Student: The target is sirohydrochlorin chelatase from Leptothrix ochracea, possibly one domain of it: MHGILLFAHGARNPAWANPFHAIAAHMRRCAPAQPVTLAFLELMTPNLADAARELIDAGCQKITVVPLFLGAGGHILNDLPVLVNDLRALYPTIQIEATPAIGQTEAIIHALAETALTLVNTATQPQP

The starting antibody Fv, with heavy (HC) and light (LC) chains each numbered sequentially, is: VH: DVKLQESGGGSVKLGGSLKLSCVVSGFSVSSRNMSWVRQTPEKRLELVAVIKREDGKTYYPDNVKGRFTISRDNAENTLYLQMSSLKSEDTALYYCAREWLSLTRLDYWGQGTSVTVSS VL: DIQLTQSPASLAVSLGQRATISCRASQSVFDDDDDQLHWYQHKPGQPPKLLIKYADFLESGVPARFSGSGSGTDFTLNIHPVEEEDTATYYCQHSLRILFTFGGGTKLEIK

Here is the predicted structure of the unmutated complex.
């Protein structure tokens, strides 16, 4: 069984996580047989290790960590390989991998660019 | 399991030298920022050295700069603190500690090794 | 240097009551995102243990009777109800600089 572990930074305000919960919920609707969990680096639960344990306890033999970040910089992208290696050391029989940050994919870049243009055009065209 | 174990403490005379070791397990000593923190007889906690994981750059507060050197040996998975020109105020319980990722709070500490500097 | 001043230096509290420990910073420890202030517990014969990060966020496995509050320069650690195992020295720590510092410590005793 192949578990998907969505990973986000976290923030103090619980509402910060709403879009990430919506992504997870949408994935569960599209692929109901695929375990999906959401984890946070800071200020929110579960953390990466606890989320990985949930997937393993559910019978996952493979886990793919999908970082839900736009940029390639900052602490979280430098720290993620360290966290993934910690998980591999803790669960040596589980195949644990990470994708590039989702914001580095062509599909997300295009969607953000098109959405930004739409928002600017809508904001500058007041309705009568 | 993450473990940190200090050793090398003892009694040493003023102006002497001592090298502390901290063997780590459950992670690579080079995968984390590492610190030495001491507890004085007055029960104060004082940072004495930091080594950063990415570039190995070292940082010291003014009261130990030039006298203390933090280093690591990746093959032995060991952190070191070389202390020289020891003063009476260096008497303390010395902990090695791991910083949480690239942030400067400490998630794991060792049991400490005692250093006594006497005249 | 950022100085952290803790008060009181020692505290005796009856079992089941509230312990309140103060930490004051010489300058704000607020980063653009959060207060860079953390609380540690140091029990005799054990290594120090992180209790609270970012002023009010409990570390995993820490009992809910511990809580933190405050912002900027003034911070508080509360323990309610106090239990016998809470006998320890408590330290605040800022993480605003590479060369971080600790408060002077507060010794909690159960009377």
């Amino acid at each position: 069984m192949h578990g998907i572990l969505l990973f986000a930074h976290g923030a103090r305000n619980p509402a910060w996580a709403n879009p990430f919960h919506a992504i997870a919920a949408h994935m569960r609707r599209c692929a109901p047989a695929q375990p999906v969990t959401l984890a946070f680096l800071e200020l929110m639960t579960p953390n990466l290790a606890d989320a990985a344990r949930e997937l393993i306890d559910a019978g996952c033999q493979k886990i793919t960590v999908v970082p839900l970040f736009l940029g390639a910089g900052g602490h979280i992208l430098n720290d993620l390989p360290v966290l993934v290696n910690d998980l591999r050391a803790l669960y040596p029989t589980i195949q644990i991998e990470a994708t590039p940050a989702i914001g580095q994919t062509e599909a997300i870049i295009h969607a953000l660019a098109e959405t930004a243009l739409t928002l600017v055009n809508t904001a500058t065209q007041p309705q009568p | 399991d993450v473990k940190l174990q200090e050793s090398g403490g003892g009694s040493v005379k003023l102006g002497g030298s001592l090298k502390l070791s901290c063997v780590v397990s459950g992670f690579s000593v080079s995968s984390r920022n590492m610190s030495w923190v001491r507890q004085t007889p007055e029960k104060r906690l004082e940072l004495v050295a930091v080594i950063k994981r990415e570039d190995g750059k070292t940082y010291y507060p003014d009261n130990v700069k030039g006298r203390f050197t933090i280093s690591r040996d990746n093959a032995e998975n060991t952190l070191y603190l070389q202390m020289s020109s020891l003063k009476s105020e260096d008497t303390a319980l010395y902990y090695c500690a791991r910083e949480w990722l690239s942030l400067t709070r400490l998630d794991y500490w060792g049991q400490g090794t005692s250093v006594t500097v006497s005249s | 240097d950022i100085q952290l001043t803790q008060s009181p230096a020692s505290l005796a509290v009856s079992l089941g009551q509230r312990a309140t420990i103060s930490c004051r910073a010489s300058q704000s420890v607020f980063d653009d995102d959060d207060d860079q202030l953390h609380w540690y517990q140091h029990k005799p014969g054990q290594p120090p243990k992180l209790l609270i990060k970012y002023a009010d966020f409990l570390e995993s496995g820490v009992p809910a009777r511990f809580s933190g509050s405050g912002s900027g320069t003034d911070f508080t650690l509360n323990i309610h109800p106090v239990e016998e195992e809470d006998t320890a020295t408590y330290y605040c720590q800022h993480s605003l600089r590479i060369l971080f510092t600790f408060g002077g410590g507060t010794k909690l005793e159960i009377k």

Tutor: All structures and binding effects here are computed rather than measured, so they may be mistaken.

Student: The first candidate is HC R32P with LC F57K. HC Arg32 lies against target Val82 and forms a salt bridge with Asp86, while LC Phe57 rests on target Leu43. What happens?

Tutor: The predicted effect is negative, so the start remains the running best. No reliable binding pose emerges. Proline may distort the loop, or lysine may suit a leucine neighbour poorly.

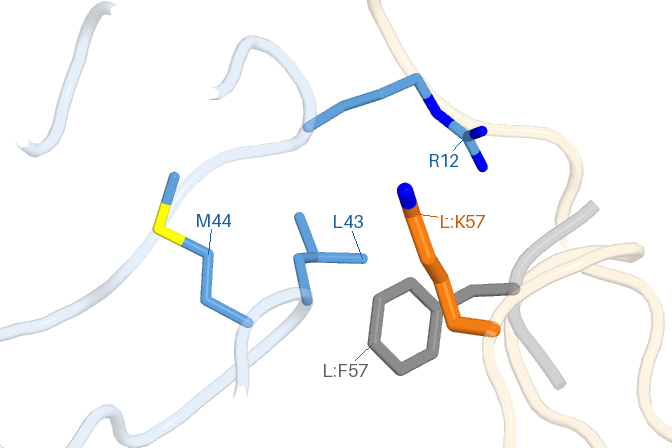
LC F57K beside target Arg12, Leu43 and Met44, with the old side chain gray, the new one orange and target residues blue. Only one of the repeated predictions is pictured each time, with dashes for its possible hydrogen bonds; some don't hold up in repeat predictions, and the text doesn't count them.

Student: What about HC S31M with LC D34L? HC Ser31 grazes target Val82, and LC Asp34 pairs with target Arg12.

Tutor: This has a positive predicted effect and becomes the running best. HC Met31 settles against target Val82 and Asn85, and LC Leu34 against target Leu43. The added nonpolar contact plausibly outweighs the lost salt bridge.

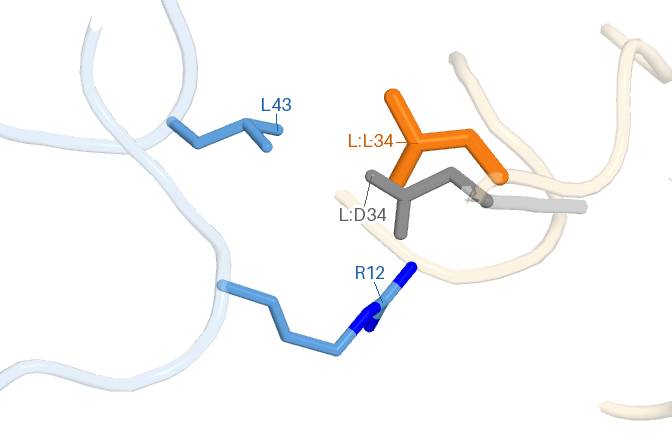
LC D34L with target Arg12 and Leu43.

Student: Next is HC S102N with LC D32S/F57Y. HC Ser102 hydrogen-bonds to target Asp79 through backbone and side chain, LC Asp32 brushes target His75, and LC Phe57 meets target Leu43.

Tutor: The predicted effect is strongly negative, and the binder cannot be placed with confidence. Asparagine might not fit where serine reaches Asp79, though any of these edits could contribute.

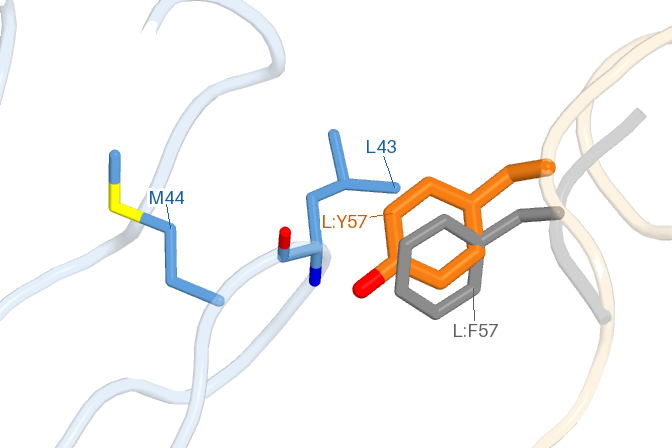
LC F57Y with target Leu43 and Met44.

Student: And HC L101A with LC F57K? HC Leu101 nestles among target Asp79, Val82 and Leu83, while LC Phe57 covers target Leu43.

Tutor: They bring a large negative predicted effect, with no dependable pose. Alanine would probably leave a gap against the target helix, but its share cannot be separated from the lysine's.

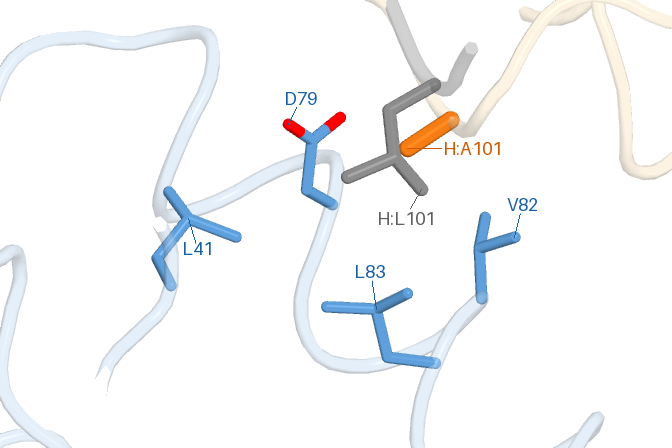
HC L101A with target Leu41, Asp79, Val82 and Leu83.

Student: How does HC R32Y/R53L fare? Both arginines contact target Val82. HC Arg32 also pairs with target Asp86, and HC Arg53 hydrogen-bonds to the backbone of target Asn78.

Tutor: Its predicted effect is sharply negative. The new contacts are uncertain, but removing two positive charges beside an acidic helix may be costly.

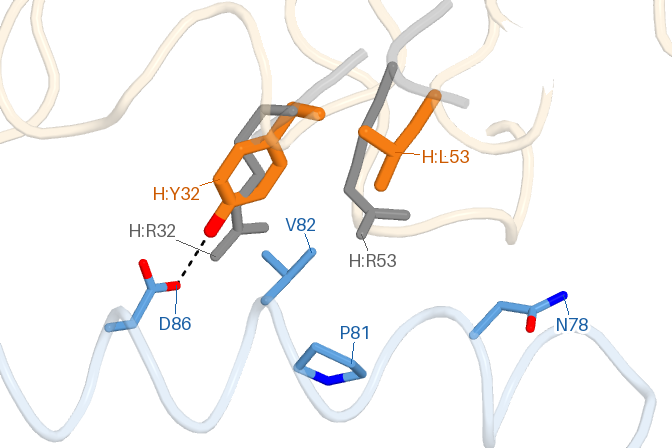
HC R32Y/R53L with target Asn78, Pro81, Val82 and Asp86.

Student: Take HC S102R with LC F57Y, replacing the serine bonded to target Asp79 and the phenylalanine on target Leu43.

Tutor: The predicted effect is negative, and the pose is unresolved. Arginine could in principle pair with aspartate, but may be too long here. The tyrosine's added hydroxyl could also interfere.

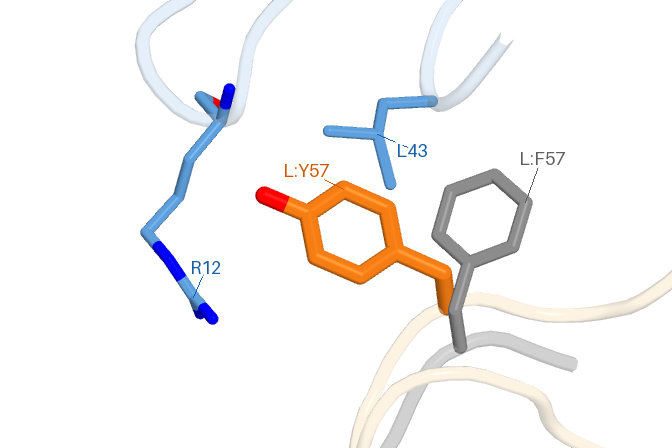
LC F57Y with target Arg12 and Leu43.

Student: What of HC L101W with LC D56E? HC Leu101 sits against target Asp79, Val82 and Leu83, and LC Asp56 forms a salt bridge with target Arg12.

Tutor: Here the predicted effect is strongly negative. Without a trustworthy pose, I can only infer a problem of size: tryptophan may crowd the helix, and glutamate keeps the charge but extends it farther.

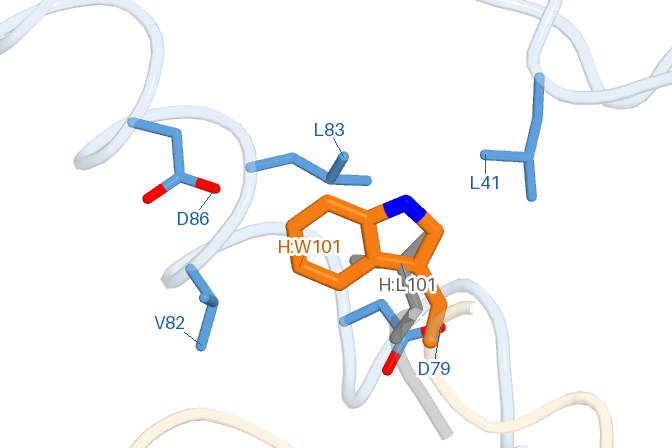
HC L101W with target Leu41, Asp79, Val82, Leu83 and Asp86.

Student: Then comes HC M31S with LC Q36K. HC Met31 touches target Val82 and Asn85, whereas LC Gln36 has no lasting target contact.

Tutor: The pair has a negative predicted effect, so the methionine stays. HC Ser31 only skims target Val82 and LC Lys36 finds no steady partner, although HC Leu103 gains contact with target Glu42. Losing the methionine's packing is the likelier cause.

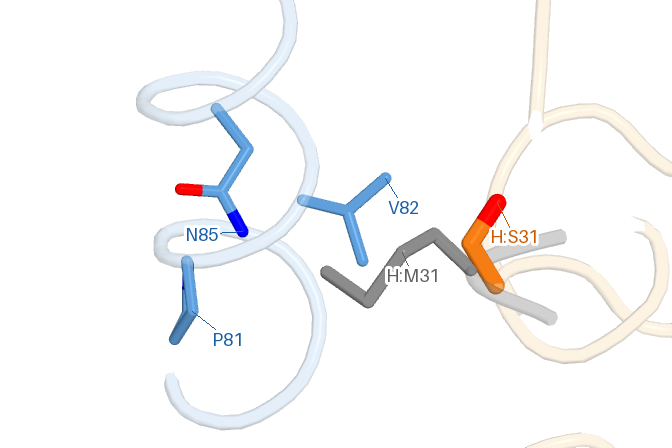
HC M31S with target Pro81, Val82 and Asn85.

Student: Consider HC S102T/R105S with LC Y54F. HC Ser102 bonds to target Asp79, and HC Arg105 forms a salt bridge with target Glu42. LC Tyr54 hydrogen-bonds to that glutamate and leans on both it and target Leu43.

Tutor: The predicted effect is heavily negative, leaving no credible pose. Target Glu42 would lose both a countercharge and the tyrosine hydroxyl, a plausible explanation, though threonine's extra methyl may matter too.

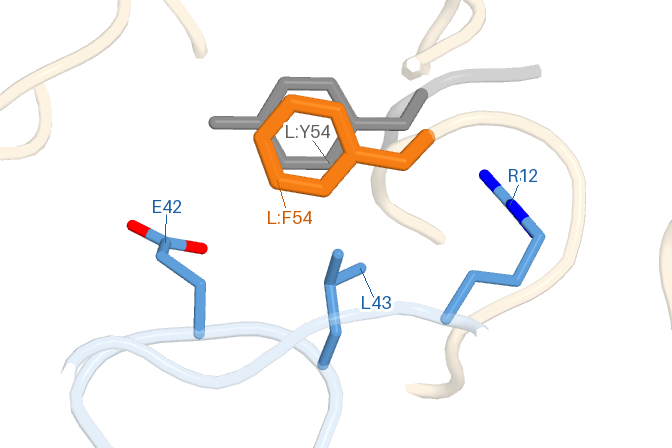
LC Y54F with target Arg12, Glu42 and Leu43.

Student: And HC L101N/R105H? That changes the leucine against target Asp79, Val82 and Leu83, and the arginine paired with target Glu42.

Tutor: A large negative predicted effect follows, with the placement uncertain. Asparagine is polar for such a greasy patch, and histidine is shorter than arginine and mostly neutral, so both contacts probably suffer.

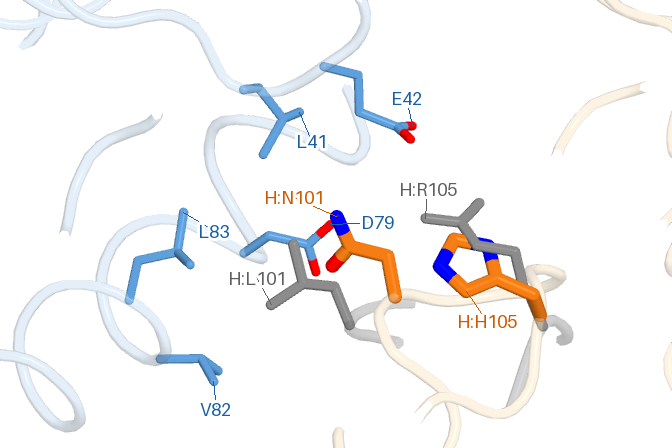
HC L101N/R105H laid onto the running best's pose, with target Leu41, Glu42, Asp79, Val82 and Leu83.

Student: HC L101M/R105K replaces the same two residues, at the helix and at target Glu42. What then?

Tutor: The predicted effect is again strongly negative, and no convincing pose appears. Hydrophobicity and charge are preserved, which suggests that at least one site needs a particular shape, such as leucine's branch or arginine's flat guanidinium group.

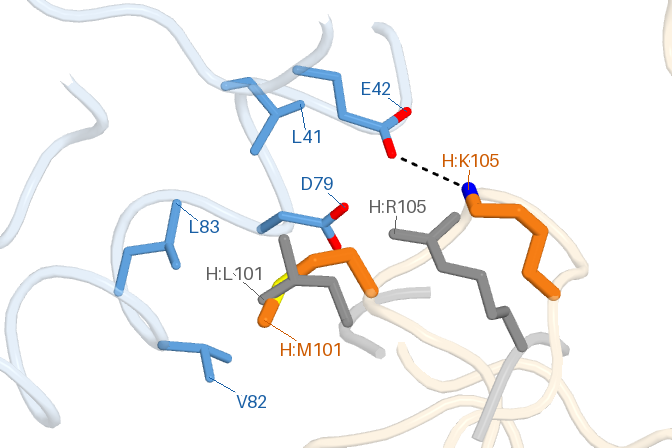
HC L101M/R105K with target Leu41, Glu42, Asp79, Val82 and Leu83.

Student: How about HC L103K with LC F57I? HC Leu103 lightly touches target Glu42, and LC Phe57 rests on target Leu43.

Tutor: The predicted effect is positive, and both edits join the running best. HC Lys103 grazes target Glu42 and His75, LC Ile57 brushes target Arg12 and Leu43, and LC Leu34 gains contact with that arginine. Lysine may complement the nearby glutamate, but such light contacts explain little.

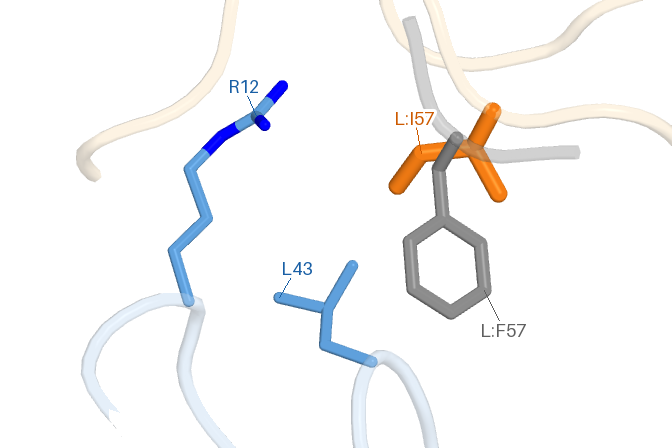
LC F57I with target Arg12 and Leu43.

Student: Next is HC R32N/E54D/W100F. HC Arg32 contacts target Val82 and Asp86, HC Glu54 touches and hydrogen-bonds to target Asn78, and HC Trp100 lies on target Leu41 and Glu42.

Tutor: With a positive predicted effect, this candidate becomes the running best. The new contacts are faint: HC Asn32 with target Val82, HC Asp54 with target Asn78, and HC Phe100 with target Leu41, Glu42 and Leu83.

Elsewhere, HC Arg53 leaves target Asn78 and Val82 for a salt bridge with Asp79, to which HC Ser102 loses its backbone bond. The backbones of HC Asp1 and Gly26 gain hydrogen bonds to target Ala89 and Asn85, respectively. The smaller side chains may let the binder reseat itself.

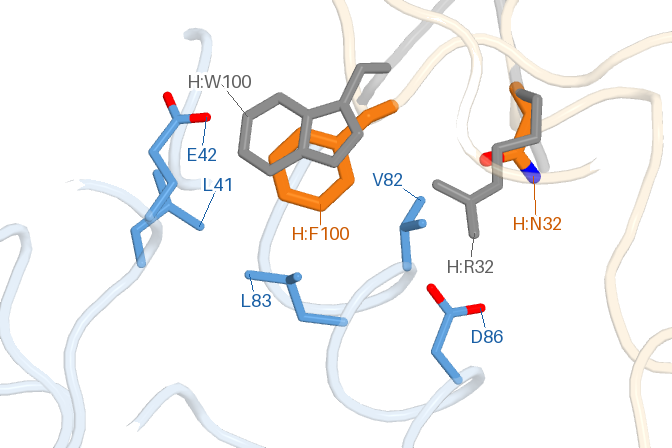
HC R32N/W100F with target Leu41, Glu42, Val82, Leu83 and Asp86.

Student: What about HC T104N with LC Q36K? Neither old residue contacts the target consistently.

Tutor: The predicted effect is positive, and both are kept. Neither new residue makes a steady contact either, so the contacts leave this unexplained. LC Q36K also appears in a losing candidate, and its own contribution is unknown.

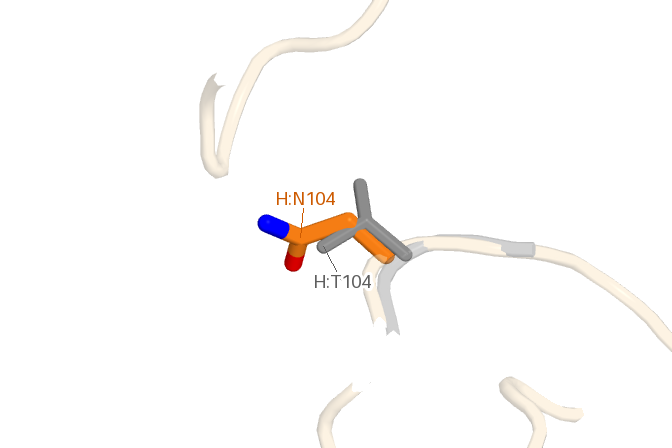
HC T104N, with no target residue close enough to be drawn.

Student: Which design is best overall?

Tutor: That one, which is predicted to be far better than the start. It carries HC S31M/R32N/E54D/W100F/L103K/T104N and LC D34L/Q36K/F57I: VH: DVKLQESGGGSVKLGGSLKLSCVVSGFSVSMNNMSWVRQTPEKRLELVAVIKRDDGKTYYPDNVKGRFTISRDNAENTLYLQMSSLKSEDTALYYCAREFLSKNRLDYWGQGTSVTVSS VL: DIQLTQSPASLAVSLGQRATISCRASQSVFDDDLDKLHWYQHKPGQPPKLLIKYADILESGVPARFSGSGSGTDFTLNIHPVEEEDTATYYCQHSLRILFTFGGGTKLEIK

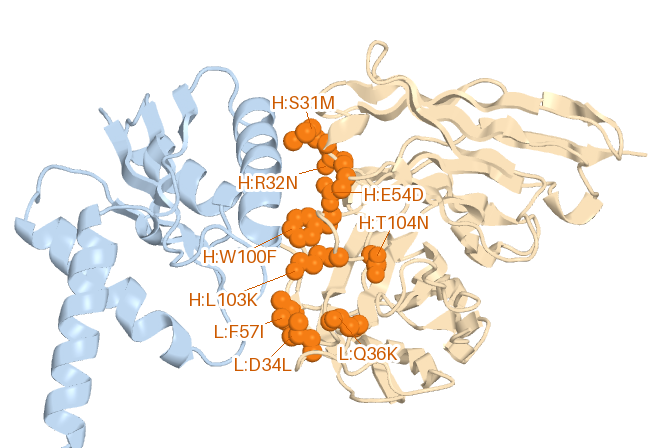
The whole final complex, with the target pale blue, the binder pale orange and side chains that differ from the start as orange spheres.

Student: So what does this target want from a binder?

Tutor: The predictions favor aliphatic packing surrounded by matched charges. HC Leu101 fits against target Leu41, Asp79, Val82 and Leu83, while LC Leu34 and Ile57 cover target Leu43. HC Arg53, Arg98 and Arg105 pair with target Asp79, Asp86 and Glu42, respectively. LC Tyr54 also hydrogen-bonds to that glutamate, and LC Asp56 pairs with target Arg12.

They lean toward methionine at HC 31 and accept smaller residues at HC 32, 54 and 100 together, so some salt bridges are dispensable. They disfavor replacing HC Leu101, Ser102 or Arg105, even conservatively, and putting lysine or tyrosine at LC 57. Because every candidate combines edits, each single-position preference remains an inference.